# Mutations in a nanobody designed against riboflavin synthase

Target, *Escherichia coli* riboflavin synthase: MFTGIVQGTAKLVSIDEKPNFRTHVVELPDHMLDGLETGASVAHNGCCLTVTEINGNHVSFDLMKETLRITNLGDLKVGDWVNVERAAKFSDEIGGHLMSGHIMTTAEVAKILTSENNRQIWFKVQDSQLMKYILYKGFIGIDGISLTVGEVTPTRFCVHLIPETLERTTLGKKKLGARVNIEIDPQTQAVVDTVERVLAARENAMNQPGTEA

Starting nanobody, numbered sequentially along the chain: EVQLVESGGGLVQPGGSLTLSCAASGFPVSVSLMAWYRQAPGKKRELVAGIDLNGYIEYMDSVKGRFTISRDNAKNSVYLQMNSLRAEDTAVYYCATYVRYWDYDEKKMVFRNLWGQGTLVTVSS

Folding the sequences together gives this model.
């Protein structure tokens, strides 16, 4: 599992590209290397990837077709930076929210409003059908960062960022039109989907002659 | 309302087995961090086993190979199968999950533990 507390940023140092497949090598921060083994999970911009090779602080990950299609990881070039987080242990304190590391869609930076000690960023979500899962004061994963949702419209939402988040993550460097990875809060999604399923079952039972008593 | 109800505790001889159950209501276990903790008299609560939303499982060293955590999403329940029980396993066992709430002062969502009431396991000859 992940918590959305980014542990650092990593520079993309090489890409080996094949049809519908990439191998990315990133330079992980030294403090993230202790006890890291092949087969371990590391989130890249919130996308769970598996370590395939470790050579010092150069760590390799394979990206399959679906990952390249759904996420912003297919947009990366050598020299770009990603937010990184190692999978959390059960004894760790959670500063963010529970995240799966499975990216569902992307969003585009649509508006940036800056004040003295705050930045508000508006995102236009690519798959607007997912907006029902994005609730005022709920959690959302943005490039692997656990954030509280601000205002919501039918196709957009905002977050309010403090200086620490802007400095510690790639989010402080995003410009208008930049793509970010979105993970819907799994607990919110499960609740909303359950309510919809229950309401659909009640409607079907009311329309069936033999089930009304 | 979010609740956890443990059951299955009791008295058992060394080398015996028990299955603990945790029935959850008000939230789906399938997308939650679920754990079993235990507390012996005069000791702090300690993590026994956990299962995350991806199905990743962690055990404390002293129970590895003897205890098995599992999840039944259809019944919204978590289980702890305890085999080869020892006297040192005597404790109150708690089911736990992290719940979230909005902190109006800090303007953020925060997590805290939700605990069941516990079920006593006594391993004695």
């Amino acid at each position: 599992m992940f918590t959305g507390i980014v542990q650092g940023t990593a520079k993309l140092v090489s890409i080996d590209e094949k049809p519908n497949f990439r191998t990315h090598v990133v330079e992980l921060p030294d403090h993230m290397l202790d006890g890291l083994e092949t087969g371990a999970s590391v989130a890249h911009n919130g996308c769970c990837l598996t370590v395939t090779e470790i050579n010092g602080n150069h760590v390799s990950f394979d990206l399959m077709k679906e990952t390249l299609r759904i996420t912003n990881l297919g947009d990366l070039k050598v020299g770009d930076w990603v937010n990184v987080e190692r999978a959390a242990k059960f004894s760790d304190e959670i500063g963010g929210h529970l995240m799966s590391g499975h990216i569902m869609t992307t969003a585009e930076v649509a508006k940036i409003l800056t004040s003295e000690n705050n930045r508000q960023i508006w995102f236009k979500v690519q798959d607007s059908q997912l907006m029902k899962y994005i609730l005022y004061k709920g959690f959302i994963g943005i490039d692997g960062i656990s954030l509280t949702v601000g205002e919501v419209t039918p196709t957009r939402f905002c977050v309010h960022l403090i200086p620490e988040t802007l400095e510690r993550t790639t989010l402080g460097k995003k410009k208008l039109g930049a793509r970010v990875n979105i993970e819907i809060d799994p607990q919110t999604q499960a609740v909303v989907d359950t309510v919809e399923r229950v309401l659909a079952a009640r409607e079907n039972a009311m329309n069936q002659p033999g089930t009304e008593a | 309302e979010v609740q956890l109800v443990e059951s299955g505790g009791g008295l058992v001889q060394p080398g015996g087995s028990l299955t603990l159950s945790c029935a959850a209501s008000g939230f789906p276990v399938s997308v939650s961090l679920m754990a079993w903790y235990r507390q012996a008299p005069g000791k702090k609560r300690e993590l026994v086993a956990g299962i995350d939303l991806n199905g990743y499982i962690e055990y404390m060293d002293s129970v590895k190979g003897r205890f098995t955590i599992s999840r039944d999403n259809a019944k919204n329940s978590v289980y702890l199968q305890m085999n080869s029980l020892r006297a040192e396993d005597t404790a109150v066992y708690y089911c736990a999950t992290y719940v979230r709430y909005w902190d109006y002062d800090e303007k953020k969502m925060v997590f805290r533990n939700l605990w069941g009431q516990g079920t006593l396991v006594t391993v004695s000859s």

All structures are computed, and every effect on binding is predicted rather than measured.

## Valine in place of Met109

This variant is predicted to keep the affinity of the starting design, which remains the running best. In binder CDR3, valine rests against target Phe139 as methionine does, suggesting that the shorter hydrophobic side chain suffices.

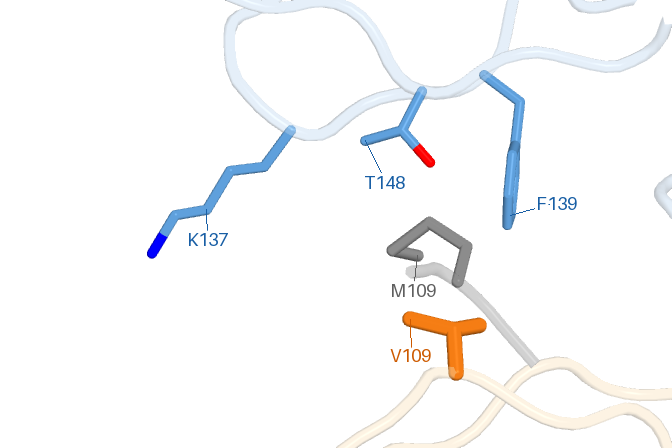
Valine (orange) in place of Met109 (gray), with target Lys137, Phe139 and Thr148 in blue. Each close-up shows one of several predicted models, with close polar atoms joined by dashes; the text follows the consensus of the predictions, so the two can differ.

## Aspartate in place of Ser32

Given this mutation, the binder is expected to bind the target worse. Ser32 in CDR1 only grazes target Leu98 and Gln187. Burying a charge near leucine may be costly, but the variant cannot be placed reliably on the target, so the cause is uncertain.

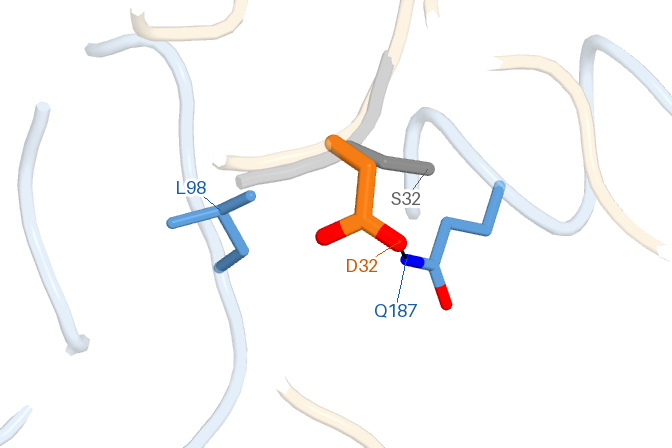
Aspartate in place of Ser32, with target Leu98 and Gln187.

## Leucine in place of Phe111

Modeling suggests that the binder gains considerable affinity with this mutation. Phe111 in CDR3 lies against target Ile94, Gly96 and His97. Leucine exchanges the Gly96 contact for target Leu98 and forms a backbone-to-backbone hydrogen bond with Ile94. A smaller aliphatic group may fit this loop better than a rigid ring. Leu111 is carried forward.

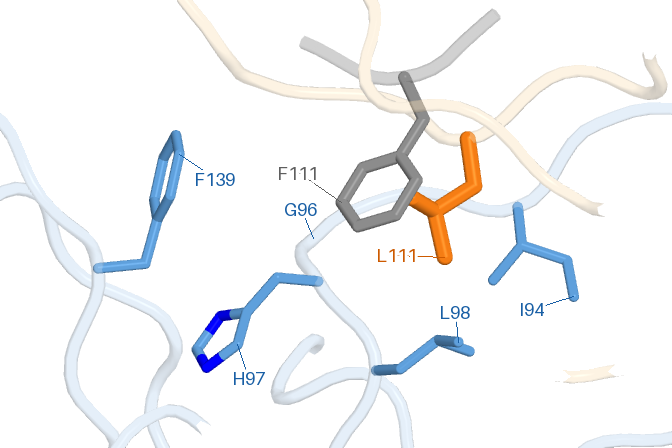
Leucine in place of Phe111, with target Ile94, Gly96, His97 and Leu98.

## Threonine in place of Arg100

According to the structural model, this CDR3 mutation greatly increases binding. Arginine's salt bridge with target Asp185 is lost, but threonine still touches target Phe139 and hydrogen-bonds to target Gln187. Binder Thr100 and Tyr98 both gain backbone hydrogen bonds to Gln187, so the compact side chain may let the loop sit closer. Thr100 joins the running best.

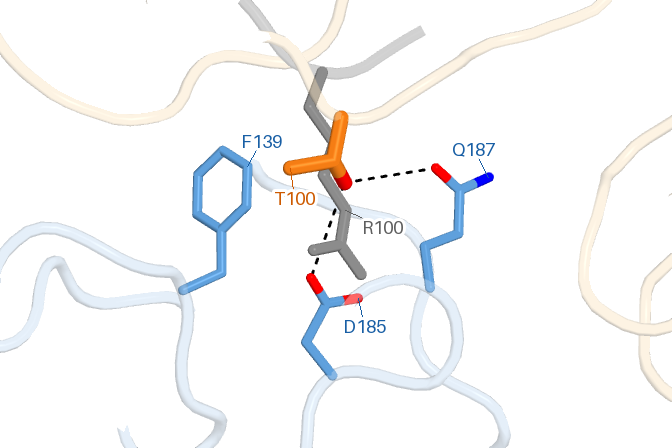
Threonine in place of Arg100, with the earlier binder overlaid on the new pose beside target Phe139, Asp185 and Gln187.

## Alanine in place of Ser32, arginine in place of Tyr56 and glutamate in place of Asn113

Slightly tighter binding is computed for this combination. Arg56 in CDR2 preserves tyrosine's contact with target Phe90 and adds a hydrogen bond to the backbone of target Ala88. Binder position 32 still only brushes the target, and position 113 makes no lasting contact before or after. No mutation can be credited individually, and all three are carried forward.

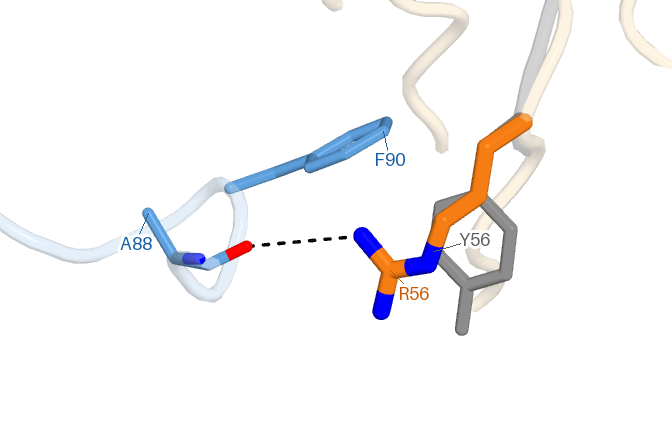
Arginine in place of Tyr56, with target Ala88 and Phe90.

## Tryptophan in place of Leu33, methionine in place of Ile51 and phenylalanine in place of Val110

Set against the running best, this variant has inferior predicted binding. Trp33 retains leucine's contacts with target Met1, Phe90 and Leu98, while binder positions 51 and 110 stay marginal. Binder Leu53, however, loses target Met1 and Pro186. Added bulk may displace CDR2, although the mutations' effects cannot be separated.

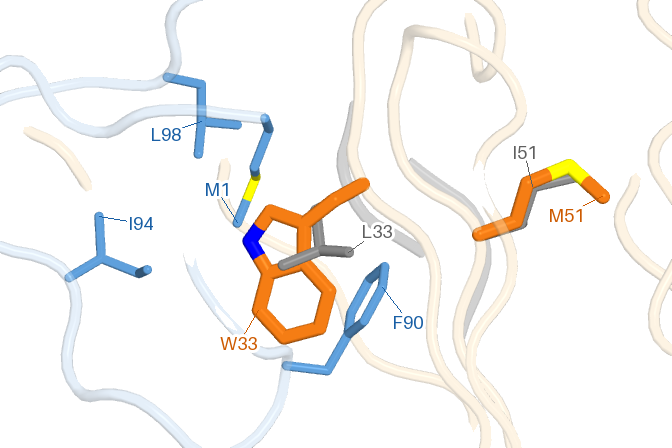
Tryptophan in place of Leu33 and methionine in place of Ile51, with target Met1, Phe90, Ile94 and Leu98.

## Tryptophan in place of Gly50

This variant is predicted to lose much of its affinity. Gly50 in CDR2 lies just within reach of target Phe90, and with tryptophan no dependable arrangement of the complex emerges. A lack of room for the large ring is plausible, but no contacts are available to confirm it.

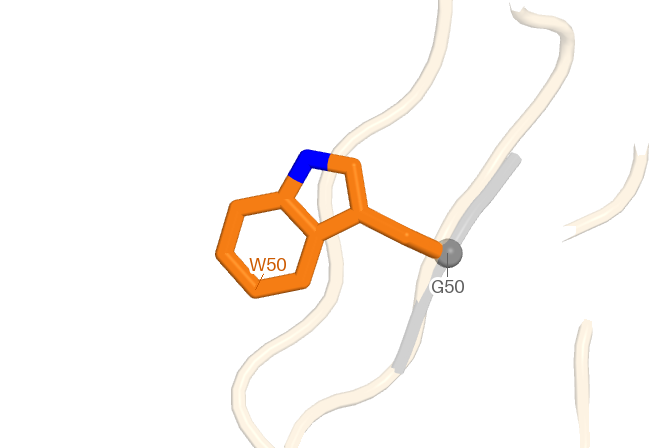
Tryptophan in place of Gly50, with the earlier binder overlaid on the new pose.

## Aspartate in place of Asn54

With this CDR2 mutation, the binder is expected to bind worse. Asparagine hydrogen-bonds to target His102 and the backbone of target Ser100, whereas aspartate keeps only the His102 bond. The amide can donate a hydrogen bond and the carboxylate cannot, which may explain the difference.

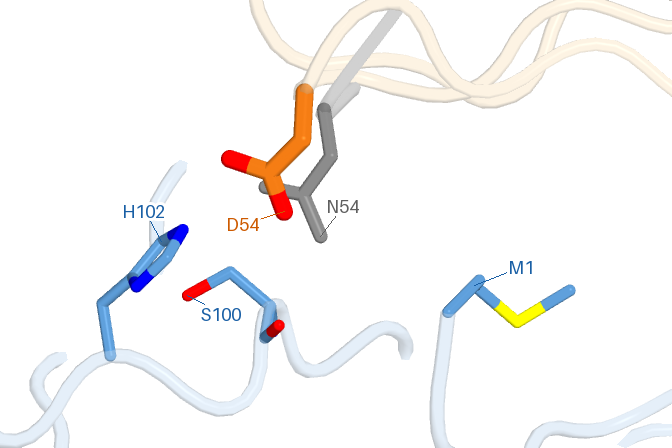
Aspartate in place of Asn54, with target Met1, Ser100 and His102.

## Glutamate in place of Leu111

Modeling suggests a large loss of affinity upon this mutation. Glutamate hydrogen-bonds to the backbone of target His97 and touches target Phe139, but gives up leucine's packing against target Ile94 and Leu98. The new bond probably cannot repay the cost of putting a charge on this hydrophobic patch.

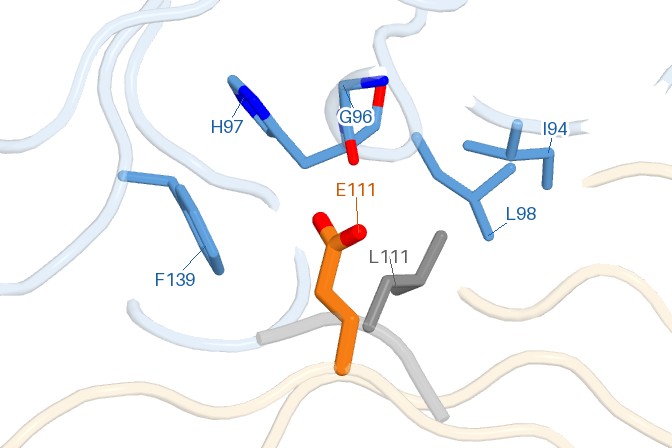
Glutamate in place of Leu111, with target Ile94, His97, Leu98 and Phe139.

## Tyrosine in place of Pro28

In the structural model, this CDR1 mutation leaves binding essentially unaffected. Tyrosine keeps proline's contact with target Ala190 and adds a hydrogen bond to target Thr194. A bond at the interface rim may offer little over bonding to water. The running best keeps proline.

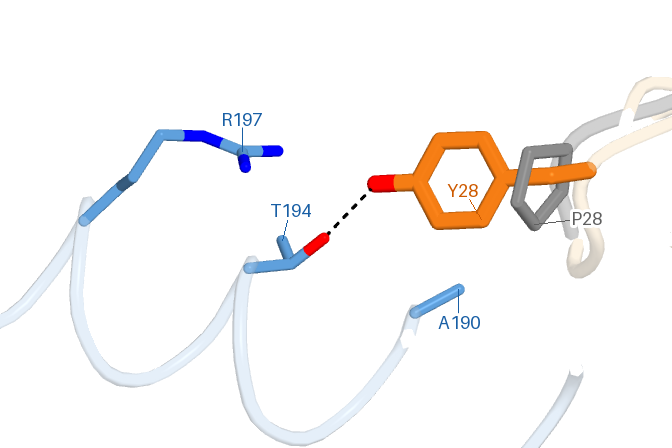
Tyrosine in place of Pro28, with target Ala190, Thr194 and Arg197.

## Isoleucine in place of Val31

Weaker binding is computed for this CDR1 variant. Both side chains meet target Pro186 and Gln187, but binder Pro28 now loses target Ala190, and binder Asn54 loses its hydrogen bond to target His102. Even one extra carbon may shift the binder at a snug site.

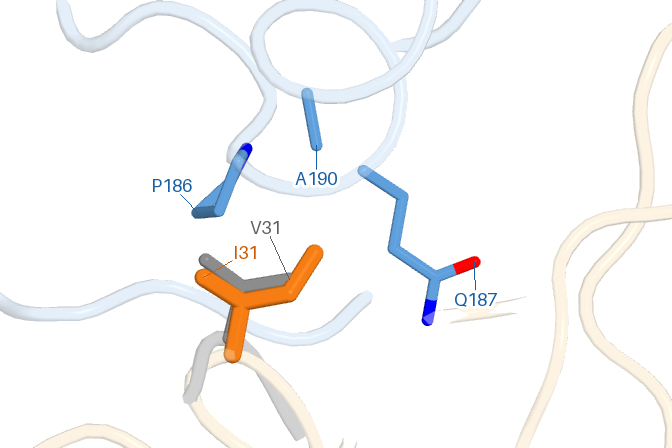
Isoleucine in place of Val31, with target Pro186, Gln187 and Ala190.

## Tyrosine in place of Glu58

Compared with the running best, this variant is practically indistinguishable in predicted binding. In CDR2, tyrosine still lies against target Phe90 but lacks glutamate's hydrogen bond to its backbone. Either that bond contributes little or aromatic packing compensates. Glu58 is retained.

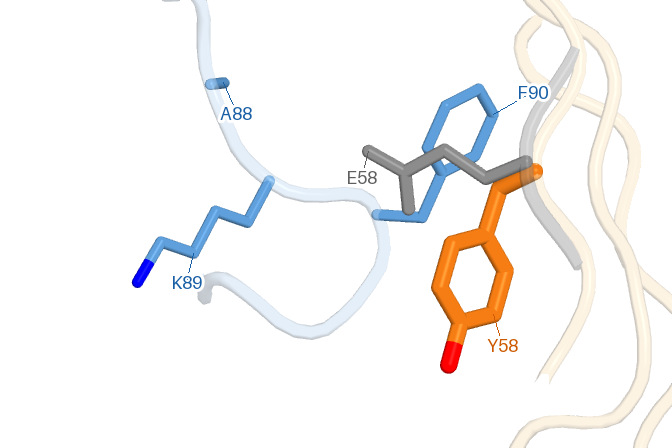
Tyrosine in place of Glu58, with target Ala88, Lys89 and Phe90.

## Isoleucine in place of Leu33

This variant is predicted to lose affinity. In CDR1, isoleucine keeps target Met1 and Leu98 but no longer reaches target Phe90, and binder Asp52 and Leu53 stop packing against Met1. Because leucine and isoleucine are isomers, the position of the branch appears to matter.

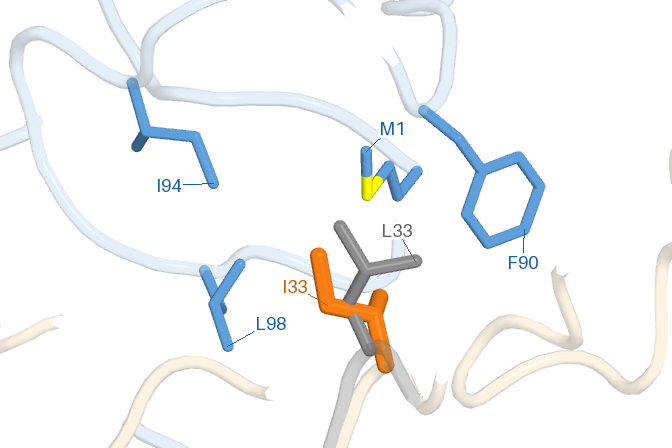
Isoleucine in place of Leu33, with target Met1, Phe90, Ile94 and Leu98.

## Methionine in place of Pro28

Given this mutation, the binder is expected to bind much as before. Methionine touches target Ala190, as proline and tyrosine do, which points to a tolerant position. The running best is unchanged.

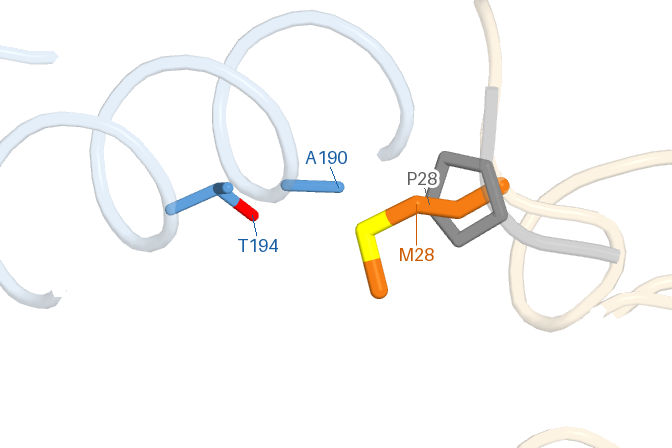
Methionine in place of Pro28, with target Ala190 and Thr194.

## Tyrosine in place of Val31, glutamine in place of Asn54 and tryptophan in place of Tyr98

Modeling suggests that affinity falls sharply with these mutations. Tyr31 meets target Ala190 instead of Pro186 and Gln187. Gln54 touches target Ser100 but loses the hydrogen bonds to it and to His102, while Trp98 preserves tyrosine's contacts. Binder Asp52 also parts from target Met1. The larger residues at 31 and 54 are plausible causes, but neither is tested alone.

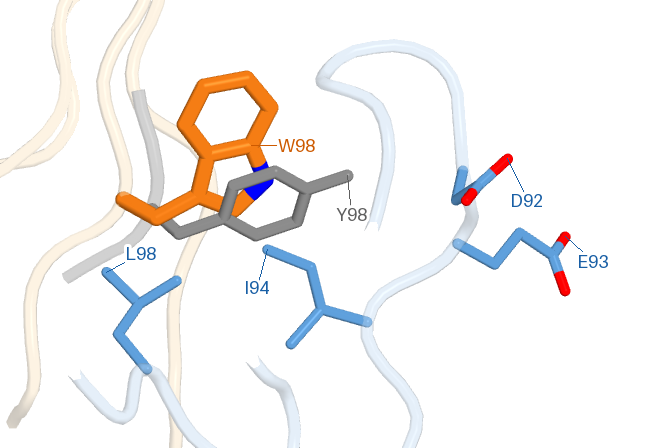
Tryptophan in place of Tyr98, with target Asp92, Glu93, Ile94 and Leu98.

## Valine in place of Tyr98

According to the structural model, this mutation leaves binding about the same. Valine keeps the contact with target Ile94 and the backbone hydrogen bond to target Gln187, and also touches target Leu98. The aromatic ring thus seems dispensable, though the running best keeps tyrosine.

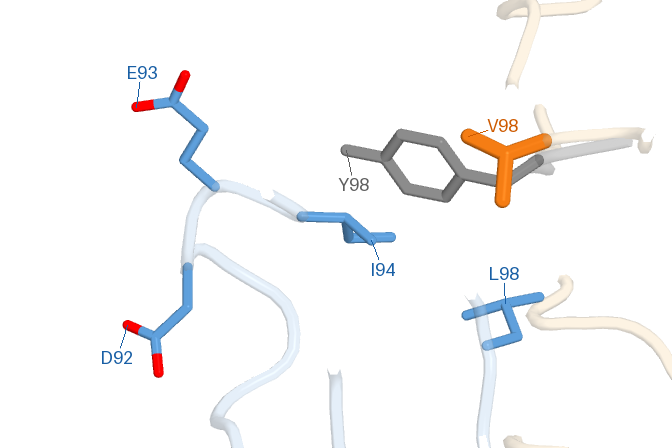
Valine in place of Tyr98, with target Asp92, Glu93, Ile94 and Leu98.

## The resulting design and the target's preferences

The best design overall carries Ala32, Arg56, Thr100, Leu111 and Glu113, and is predicted to bind far better than the starting nanobody.

Its sequence: EVQLVESGGGLVQPGGSLTLSCAASGFPVSVALMAWYRQAPGKKRELVAGIDLNGRIEYMDSVKGRFTISRDNAKNSVYLQMNSLRAEDTAVYYCATYVTYWDYDEKKMVLRELWGQGTLVTVSS

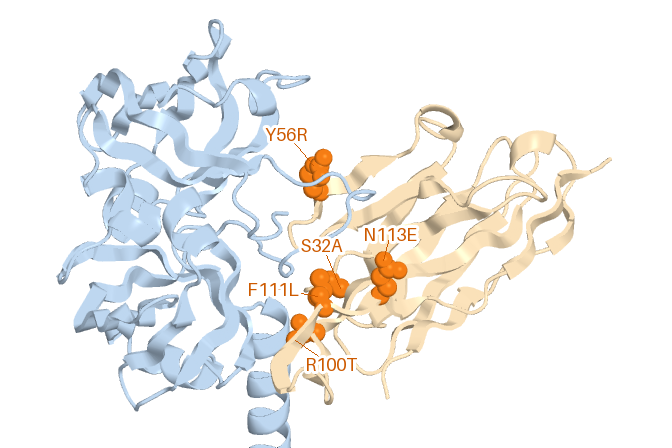
The final complex, with the target pale blue, the binder pale orange and the mutated side chains as orange spheres.

The modeled interface rests on hydrophobic packing against target Met1, Phe90, Ile94, Leu98 and Phe139, supported by hydrogen bonds that often involve backbone atoms. In binder CDR3, the predictions strongly favor leucine at 111, against target Ile94, His97 and Leu98, and a small polar threonine at 100, beside target Gln187, even at the expense of a salt bridge. Elsewhere in the binder, they favor compact valine at 31, leucine at 33 to span target Met1, Phe90 and Leu98, and asparagine at 54 to bond with target Ser100 and His102.

Binder positions 28, 58, 98 and 109 tolerate the single mutations tried. The predictions disfavor negative charge at 32, 54 and 111, a bulky ring at 50, and even the seemingly conservative isoleucine at 31 or 33.